Recognition of a Shinella DUF982 protein by a nanobody

A helical surface that mixes hydrocarbon with charged groups poses a chemical problem: a partner must cover the nonpolar parts without leaving polar groups stranded from water. Here that surface belonged to a DUF982 domain-containing protein from Shinella, possibly a single domain of it, and the partner was a nanobody.

Target sequence: MKRGQWSEPVTFETQRHGQYRTIASAEEAAGVLIGQWPREDGKALRKACKACLDALEGLGDAETARRAFLRAADEAKVYTCDRDEMPTVRPGED

Starting nanobody: QVQLVESGGGSVQAGGSLRLSCVASGDTSNIRLMGWFRQAPGKEREGVAALIINLGLPYYADSVKGRFTVSLDNAKNTVYLQMNSLKPEDTALYYCAAARRFSGLISSSNAVDYWGQGTQVTVSA

Predicted starting complex, target first:
């Protein structure tokens, strides 16, 4: 099932320093925002959750959810590796 | 374990209102979402409304948007569904649902961790 699939993935640093995760869909993004986010609330967080849910129900497009996730990451000061499309995660890191 | 007990179902004429309640008990500390599904005769169970607990952020199916309101009383571990402007197509068995993590509560029943027994809503023309 490809609900909310993004054309380009997003890699971000998790709450464990130096640990990175890559997501490629609104469903994955919603899971991170709801369950594993460093902020409990925030304007960008709320908008990102809404955009992800809309994409999953066919009410919004997946790329809108991707952009909203990036804005939520900026709000929460979560590092993302999206500028030059090169991952910062080294091979073999868990 | 979490137990979900619904109440408030019944029969109304089209245009009427009903309010459903769902009380959650047991170990609710890990519940991230609570919401409502419904199943009409001959149809598959579908998501109606849900609430992201920590944000108080509601989400609705298109068919009920503007007519139904989901809300939470944290002190009582109770989620409500206010149903206004009811239509005959809203007739269904309504289920309270709870999930420990997001993986499709609104869009898929497969990710639901706990179900209530259901409460019948019947809307006559």
């Amino acid at each position: 099932m490809k609900r909310g699939q993004w054309s380009e993935p997003v890699t971000f640093e998790t709450q464990r320093h130096g640990q990175y995760r890559t997501i490629a869909s609104a469903e994955e993004a919603a899971g991170v925002l709801i369950g594993q986010w460093p902020r409990e609330d925030g304007k960008a967080l709320r908008k990102a959750c809404k955009a992800c849910l809309d994409a999953l129900e066919g009410l919004g497009d997946a790329e809108t959810a991707r952009r909203a996730f990036l804005r939520a990451a900026d709000e929460a000061k979560v590092y993302t590796c999206d500028r030059d499309e090169m991952p910062t995660v080294r091979p073999g890191e868990d | 374990q979490v137990q979900l007990v619904e109440s408030g179902g019944g029969s109304v004429q089209a245009g009427g209102s009903l309010r459903l309640s769902c009380v959650a008990s047991g170990d609710t500390s890990n519940i991230r979402l609570m919401g409502w599904f419904r199943q009409a005769p001959g149809k598959e169970r579908e998501g109606v409304a849900a609430l992201i607990i920590n944000l108080g952020l509601p989400y609705y199916a298109d068919s009920v948007k503007g007519r139904f309101t989901v809300s939470l009383d944290n002190a009582k571990n109770t989620v409500y569904l206010q149903m206004n402007s009811l239509k005959p197509e809203d007739t269904a068995l309504y289920y309270c649902a709870a999930a420990r993590r997001f993986s499709g509560l609104i869009s898929s029943s497969n990710a639901v961790d706990y179900w209530g027994q259901g409460t019948q809503v019947t809307v006559s023309a």

All structures were computed, and each mutation's effect was deduced from how a model rated the interface, without measurement. Numbering runs sequentially along each chain rather than by an antibody scheme. Every trial mutated the baseline, the best nanobody so far. Residues belong to the nanobody unless assigned to the target.

1. I52R and F102L altered Ile52 in CDR2, which lay against target Ile34 and Leu53, and Phe102 in CDR3, which covered both along with target Ala30, Gly31 and Leu56. Predicted affinity fell sharply, and no reliable complex emerged. Burying arginine's charge on this nonpolar patch may have been costly, although either mutation could have been responsible.

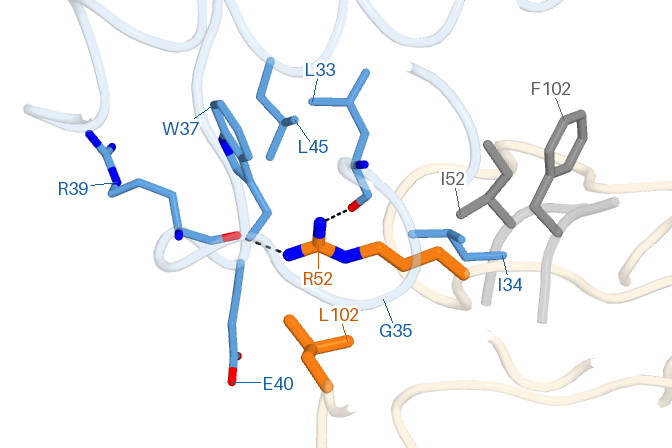
I52R and F102L near target Leu33, Ile34 and Trp37, with old side chains gray, new ones orange and target residues blue, as in all close-ups. The close-ups each come from a single predicted structure, whose polar contacts are dashed; some don't hold up in repeat predictions, and the text doesn't count them.

2. N54R, G56N and F102V replaced Asn54, which grazed target Glu40, Gly56, which had no lasting contact, and the broadly engaged Phe102. The set was predicted to be advantageous and became the baseline. Arg54 hydrogen-bonded to the backbone of target Leu33 and Ile34, Asn56 brushed target Arg46, and Val102 retained target Ala30 and Ile34. Tyr59 gained a hydrogen bond to target Asp54, while Leu55 and Leu57 left target Cys49. Arginine's reach toward backbone carbonyls was a plausible benefit, but no mutation was tested alone.

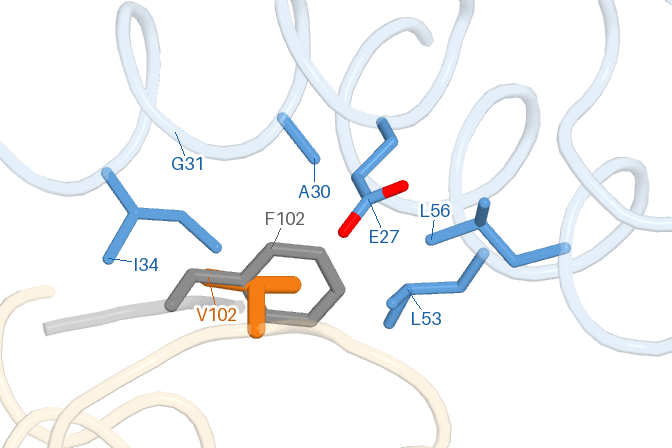
F102V beside target Ala30, Gly31, Ile34 and Leu53.

3. L55G and I106V trimmed two side chains. Leu55 had rested on target Asp41 and Leu45, with a backbone hydrogen bond to target Arg46, and Ile106 had leaned on target Glu57. The pair was predicted to be severely damaging, leaving the binding mode uncertain. Glycine probably sacrificed nonpolar contact and loosened the backbone that made the bond.

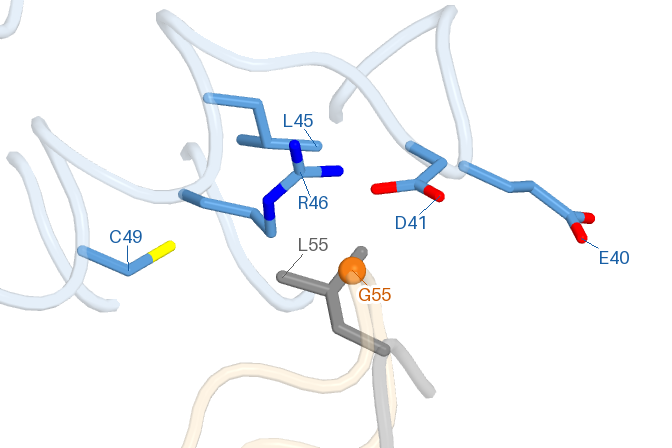
L55G among target Asp41, Leu45 and Arg46.

4. L55I, V102F, I106L and A111D changed the same Leu55 and Ile106, together with Val102, on target Ala30 and Ile34, and the unengaged Ala111. Predicted affinity fell. Ile55 kept its backbone bond but lost target Leu45, Phe102 held only target Ile34, and Leu106 disengaged. The lost packing apparently outweighed several gains, including a salt bridge from Asp111 to target Arg3.

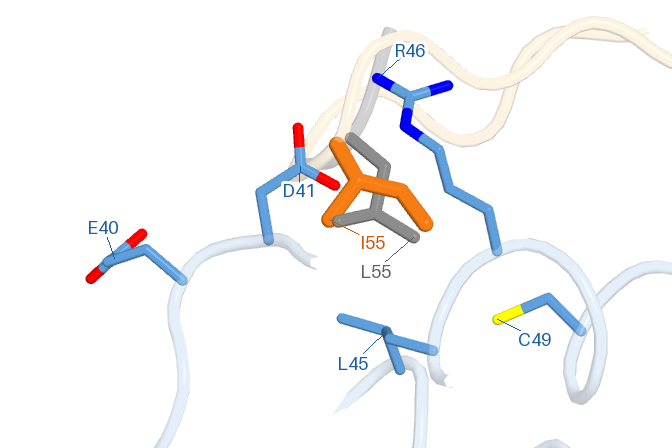
L55I near target Asp41, Leu45 and Cys49.

5. L57R and S107I replaced Leu57, which lay along target Arg46, and Ser107, which hydrogen-bonded to target Glu57 through both backbone and side chain. The prediction was strongly deleterious, with no credible docking. Isoleucine lacks serine's hydroxyl, and Arg57 may have been repelled by target Arg46 and Lys50.

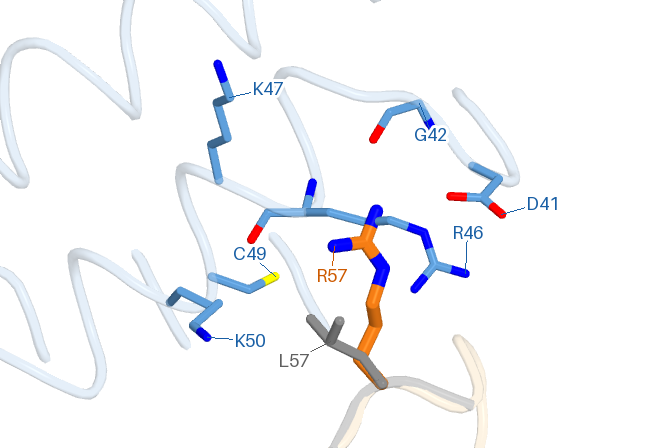
L57R, overlaid on the baseline pose, near target Arg46, Lys47 and Lys50.

6. R54N, L55T and Y59P all lay in CDR2. Arg54 had bonded to the target backbone, Leu55 had met target Asp41, Leu45 and Arg46, and Tyr59 had spanned target Leu53, Asp54 and Glu57. A steep fall in predicted affinity followed, and the nanobody could not be placed reliably. Shorter side chains probably gave up these contacts, and proline may also have distorted the strand.

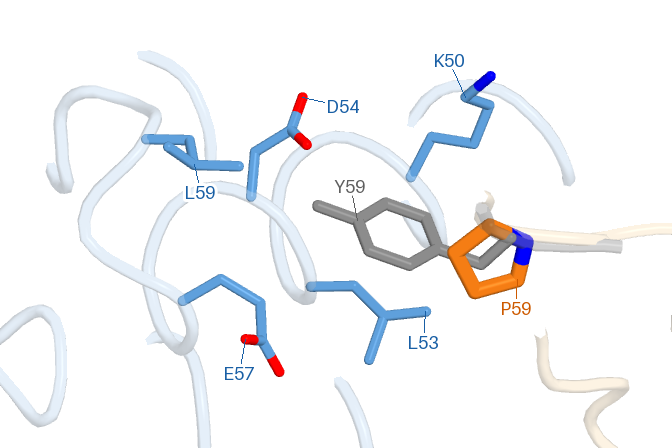
Y59P, overlaid on the baseline pose, facing target Leu53, Asp54 and Glu57.

7. L57R, Y59L and I106A changed the residues contacting target Arg46, Asp54 and Glu57, respectively. This combination was predicted to be highly damaging and gave no dependable structure. Leucine could not reproduce tyrosine's hydrogen bond, and arginine again introduced positive charge near basic target residues; either might have contributed.

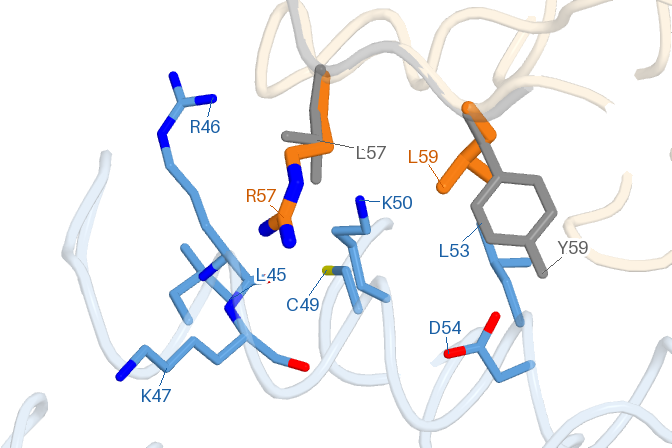
Y59L and L57R, overlaid on the baseline pose, near target Arg46, Lys50 and Asp54.

8. I52V and S109P modified Ile52, now touching target Ile34 and Cys49, and Ser109, which stood clear of the target. The pair was predicted to be neutral, so the baseline stayed. Val52 kept target Ile34 but released Cys49, and Pro109 remained unengaged. The contact made by isoleucine's extra carbon seemed dispensable.

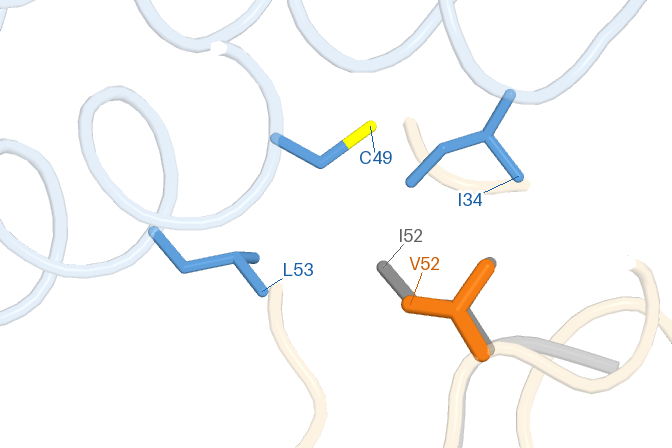
I52V beside target Ile34, Cys49 and Leu53.

9. R54Y, N56R, Y59M and S103T replaced the hydrogen-bonding Arg54 and Tyr59, along with Asn56 and Ser103, which skimmed target Arg46 and Glu27, respectively. Predicted affinity dropped greatly, and the complex was poorly defined. Tyrosine offers fewer donors than arginine and methionine's side chain offers none, so lost hydrogen bonds were a likely cause.

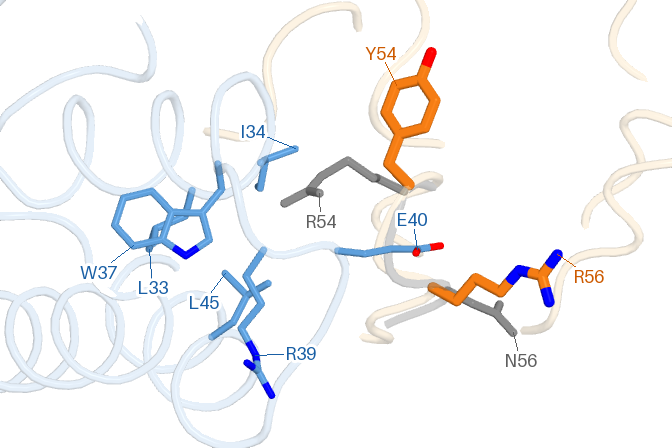
R54Y and N56R, overlaid on the baseline pose, near target Leu33, Ile34 and Glu40.

10. L55K, G104S and S107A altered Leu55, seated on target Asp41 and Leu45, and two neighbors of target Glu57: the lightly touching Gly104 and the hydrogen-bonded Ser107. The result was predicted to be very deleterious, with no trustworthy arrangement. Despite nearby acidic groups, lysine may have suited target Leu45 poorly, and alanine removed a bonding hydroxyl.

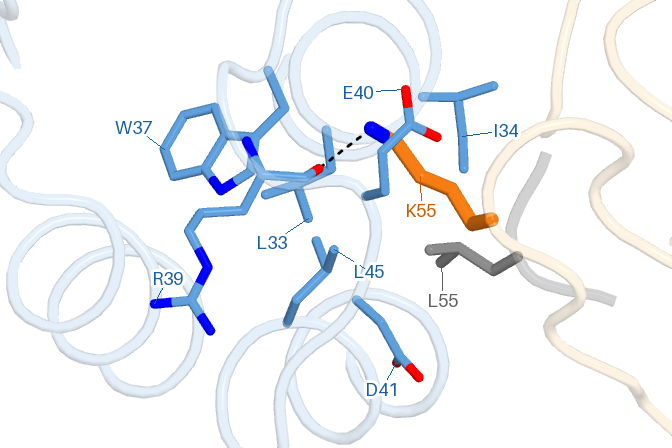
L55K near target Glu40, Asp41 and Leu45.

11. I52L and L57A reshaped Ile52, on target Ile34 and Cys49, and shortened Leu57, on target Arg46. Together they were predicted to be damaging. Leu52 preserved both contacts, but Ala57 no longer reached the target, and Tyr59 slipped off target Leu53. These losses may have outweighed the gains, which included a salt bridge from Arg101 to target Glu27.

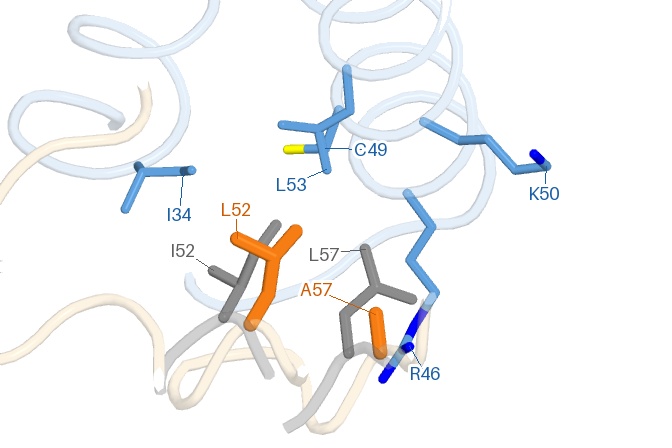
I52L and L57A near target Ile34, Arg46 and Cys49.

12. I52V and I106L revisited Ile52, against target Ile34 and Cys49, and Ile106, against target Glu57. Predicted affinity rose, and both mutations entered the baseline. Val52 held target Ile34, and the Leu106 backbone hydrogen-bonded to target Glu57. Leu55 regained target Cys49, while Leu105 settled on target Leu53. Since I52V had appeared in a neutral pair, Leu106 may have helped by reseating CDR3, although it had made no such bond in trial 4.

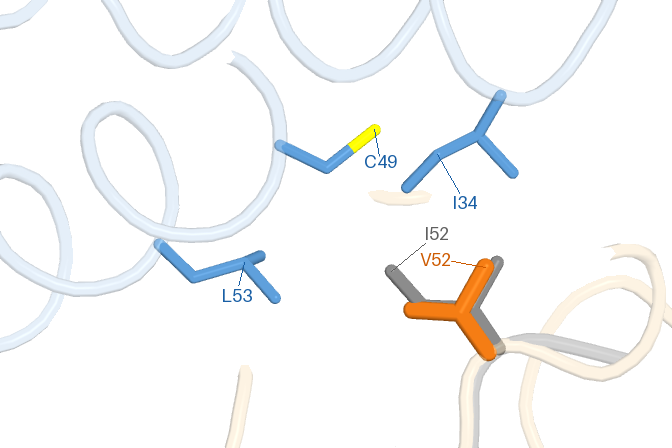
I52V with target Ile34, Cys49 and Leu53.

13. I53P, A99F, S109P and A111R changed residues that had no persistent contact with the target. The group was predicted to be beneficial and was carried forward. Only Arg111 reached the target, just brushing its Glu27, so contacts did not explain the gain. The prolines might have stiffened the loops, and arginine might have favored the acidic surroundings.

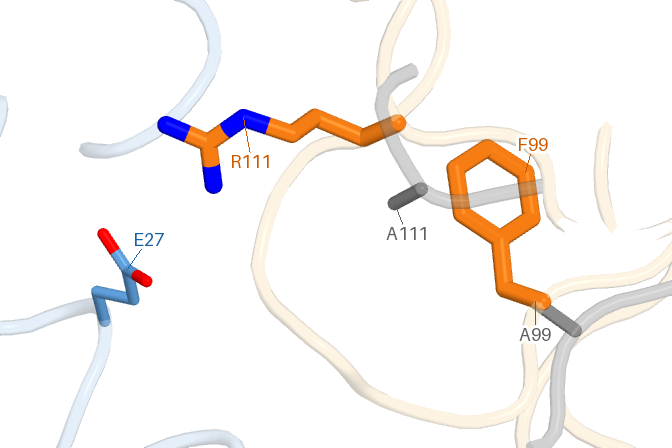
A111R and A99F, shown with target Glu27.

14. L55I, V102I and L105F exchanged nonpolar residues. Leu55 had covered target Asp41, Leu45 and Cys49; Val102, target Ala30, Gly31 and Ile34; and Leu105, target Leu53 and Glu57. Predicted affinity fell markedly. Ile55 traded target Asp41 for packing against Arg46, Ile102 lost target Gly31, and Phe105 merely grazed target Glu57. The larger CDR3 side chains may have fitted the helices poorly.

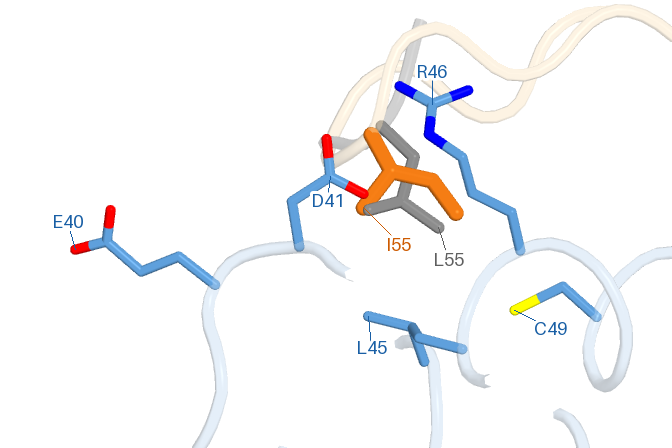
L55I beside target Leu45, Arg46 and Cys49.

15. V52E, Y59L and L105Y replaced Val52, on target Ile34; Tyr59, stretched over target Lys50, Leu53, Asp54 and Glu57; and Leu105, on target Leu53 and Glu57. They were predicted to be severely deleterious, and no convincing complex formed. A carboxylate against target Ile34 would probably have been costly to desolvate, compounding the loss of Tyr59's hydrogen bond.

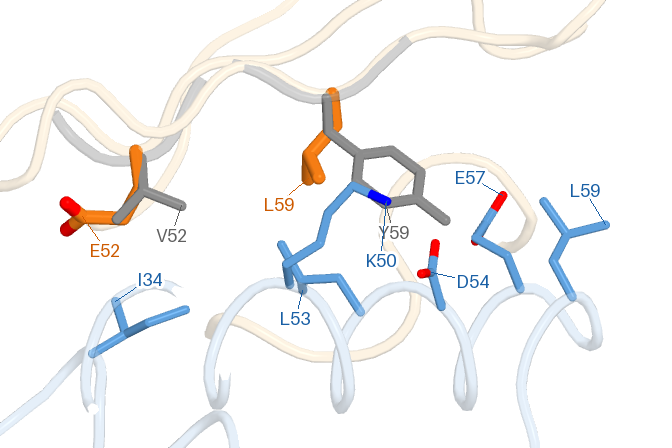
Y59L and V52E, overlaid on the baseline pose, near target Ile34, Leu53 and Asp54.

16. Y59Q and S107G removed the ring of Tyr59, which bonded to target Asp54, and the hydroxyl of Ser107, which now bonded to target Arg3 and Glu57. The predicted loss of affinity was large. Gln59 retained only target Leu53, Gly107 scarcely met target Glu57, and Arg32 left target Gly35. Both positions lost their hydrogen bonds, the likeliest explanation.

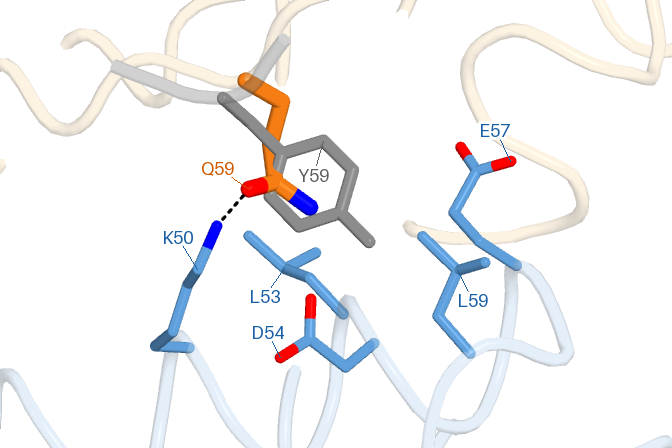
Y59Q opposite target Lys50, Leu53, Asp54 and Glu57.

17. L55I and S103A altered Leu55, on target Asp41, Leu45 and Cys49, and Ser103, at the edge of target Glu27. The pair was predicted to be tolerated, with no clear gain, and was not retained. Ile55 kept those contacts and the backbone bond to target Arg46, while Ala103 stayed peripheral. The damage in trials 4 and 14 therefore probably depended on the accompanying mutations.

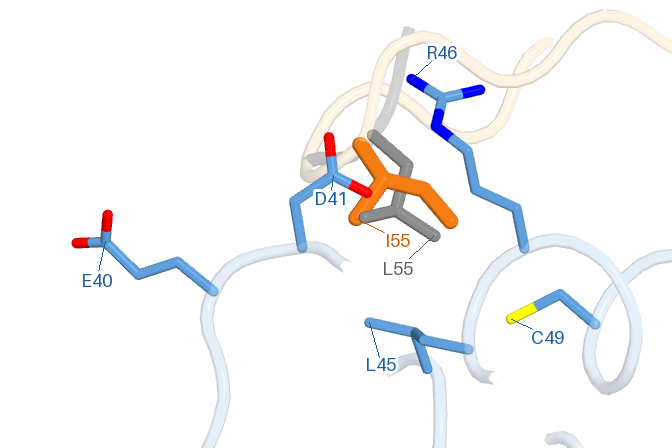
L55I amid target Asp41, Leu45, Arg46 and Cys49.

18. R54D, L57F, L106I and S107D replaced Arg54, bonded to the backbone of target Leu33, Ile34 and Glu40; Leu57, loosely touching target Arg46, Cys49 and Lys50; and Leu106 and Ser107, both bonded to target Glu57. Predicted affinity plunged, leaving the orientation unresolved. The aspartates probably set negative charge against backbone carbonyls and a glutamate, where donors had been.

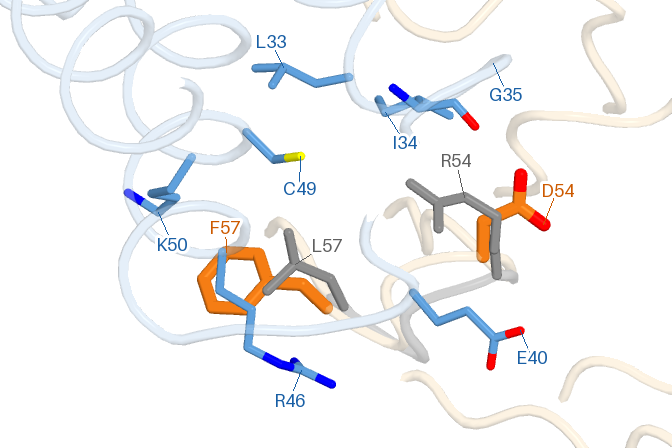
L57F and R54D, overlaid on the baseline pose, near target Leu33, Ile34, Glu40 and Arg46.

The best design came from trial 13 and carried I52V, I53P, N54R, G56N, A99F, F102V, I106L, S109P and A111R. Its interface was modelled with confidence, and its predicted affinity lay far above that of the start.

Final nanobody: QVQLVESGGGSVQAGGSLRLSCVASGDTSNIRLMGWFRQAPGKEREGVAALVPRLNLPYYADSVKGRFTVSLDNAKNTVYLQMNSLKPEDTALYYCAAFRRVSGLLSSPNRVDYWGQGTQVTVSA

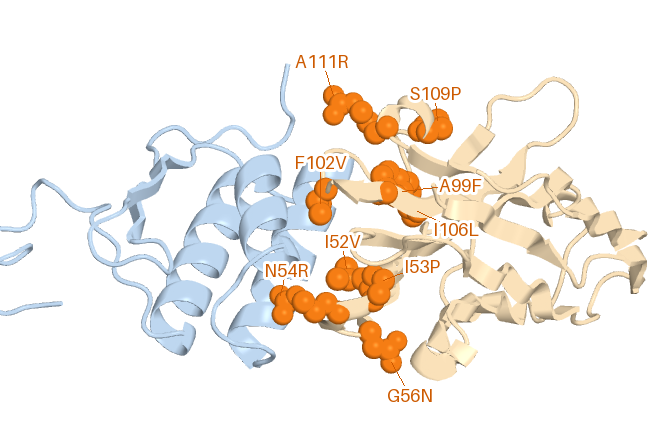
The final complex, with the target pale blue, the nanobody pale orange and side chains that differ from the start as orange spheres.

The predictions favored nonpolar contact bordered by hydrogen bonds. Compact Val52 and Val102, joined by Arg32, covered target Ile34. Leucine or isoleucine at 55 suited target Leu45 and Cys49 while bonding through its backbone to target Arg46, and Leu105 suited target Leu53. The favored polar partners were Arg54 for the target backbone, Tyr59 for target Asp54, and Ser107 with the Leu106 backbone for target Glu57.

Although mutations were always tested in groups, the predictions argued against charge at 52 or 55, very small residues at 55 or 57, arginine at 57, aromatic rings at 105, and any of the tested replacements for Arg54, Tyr59 or Ser107.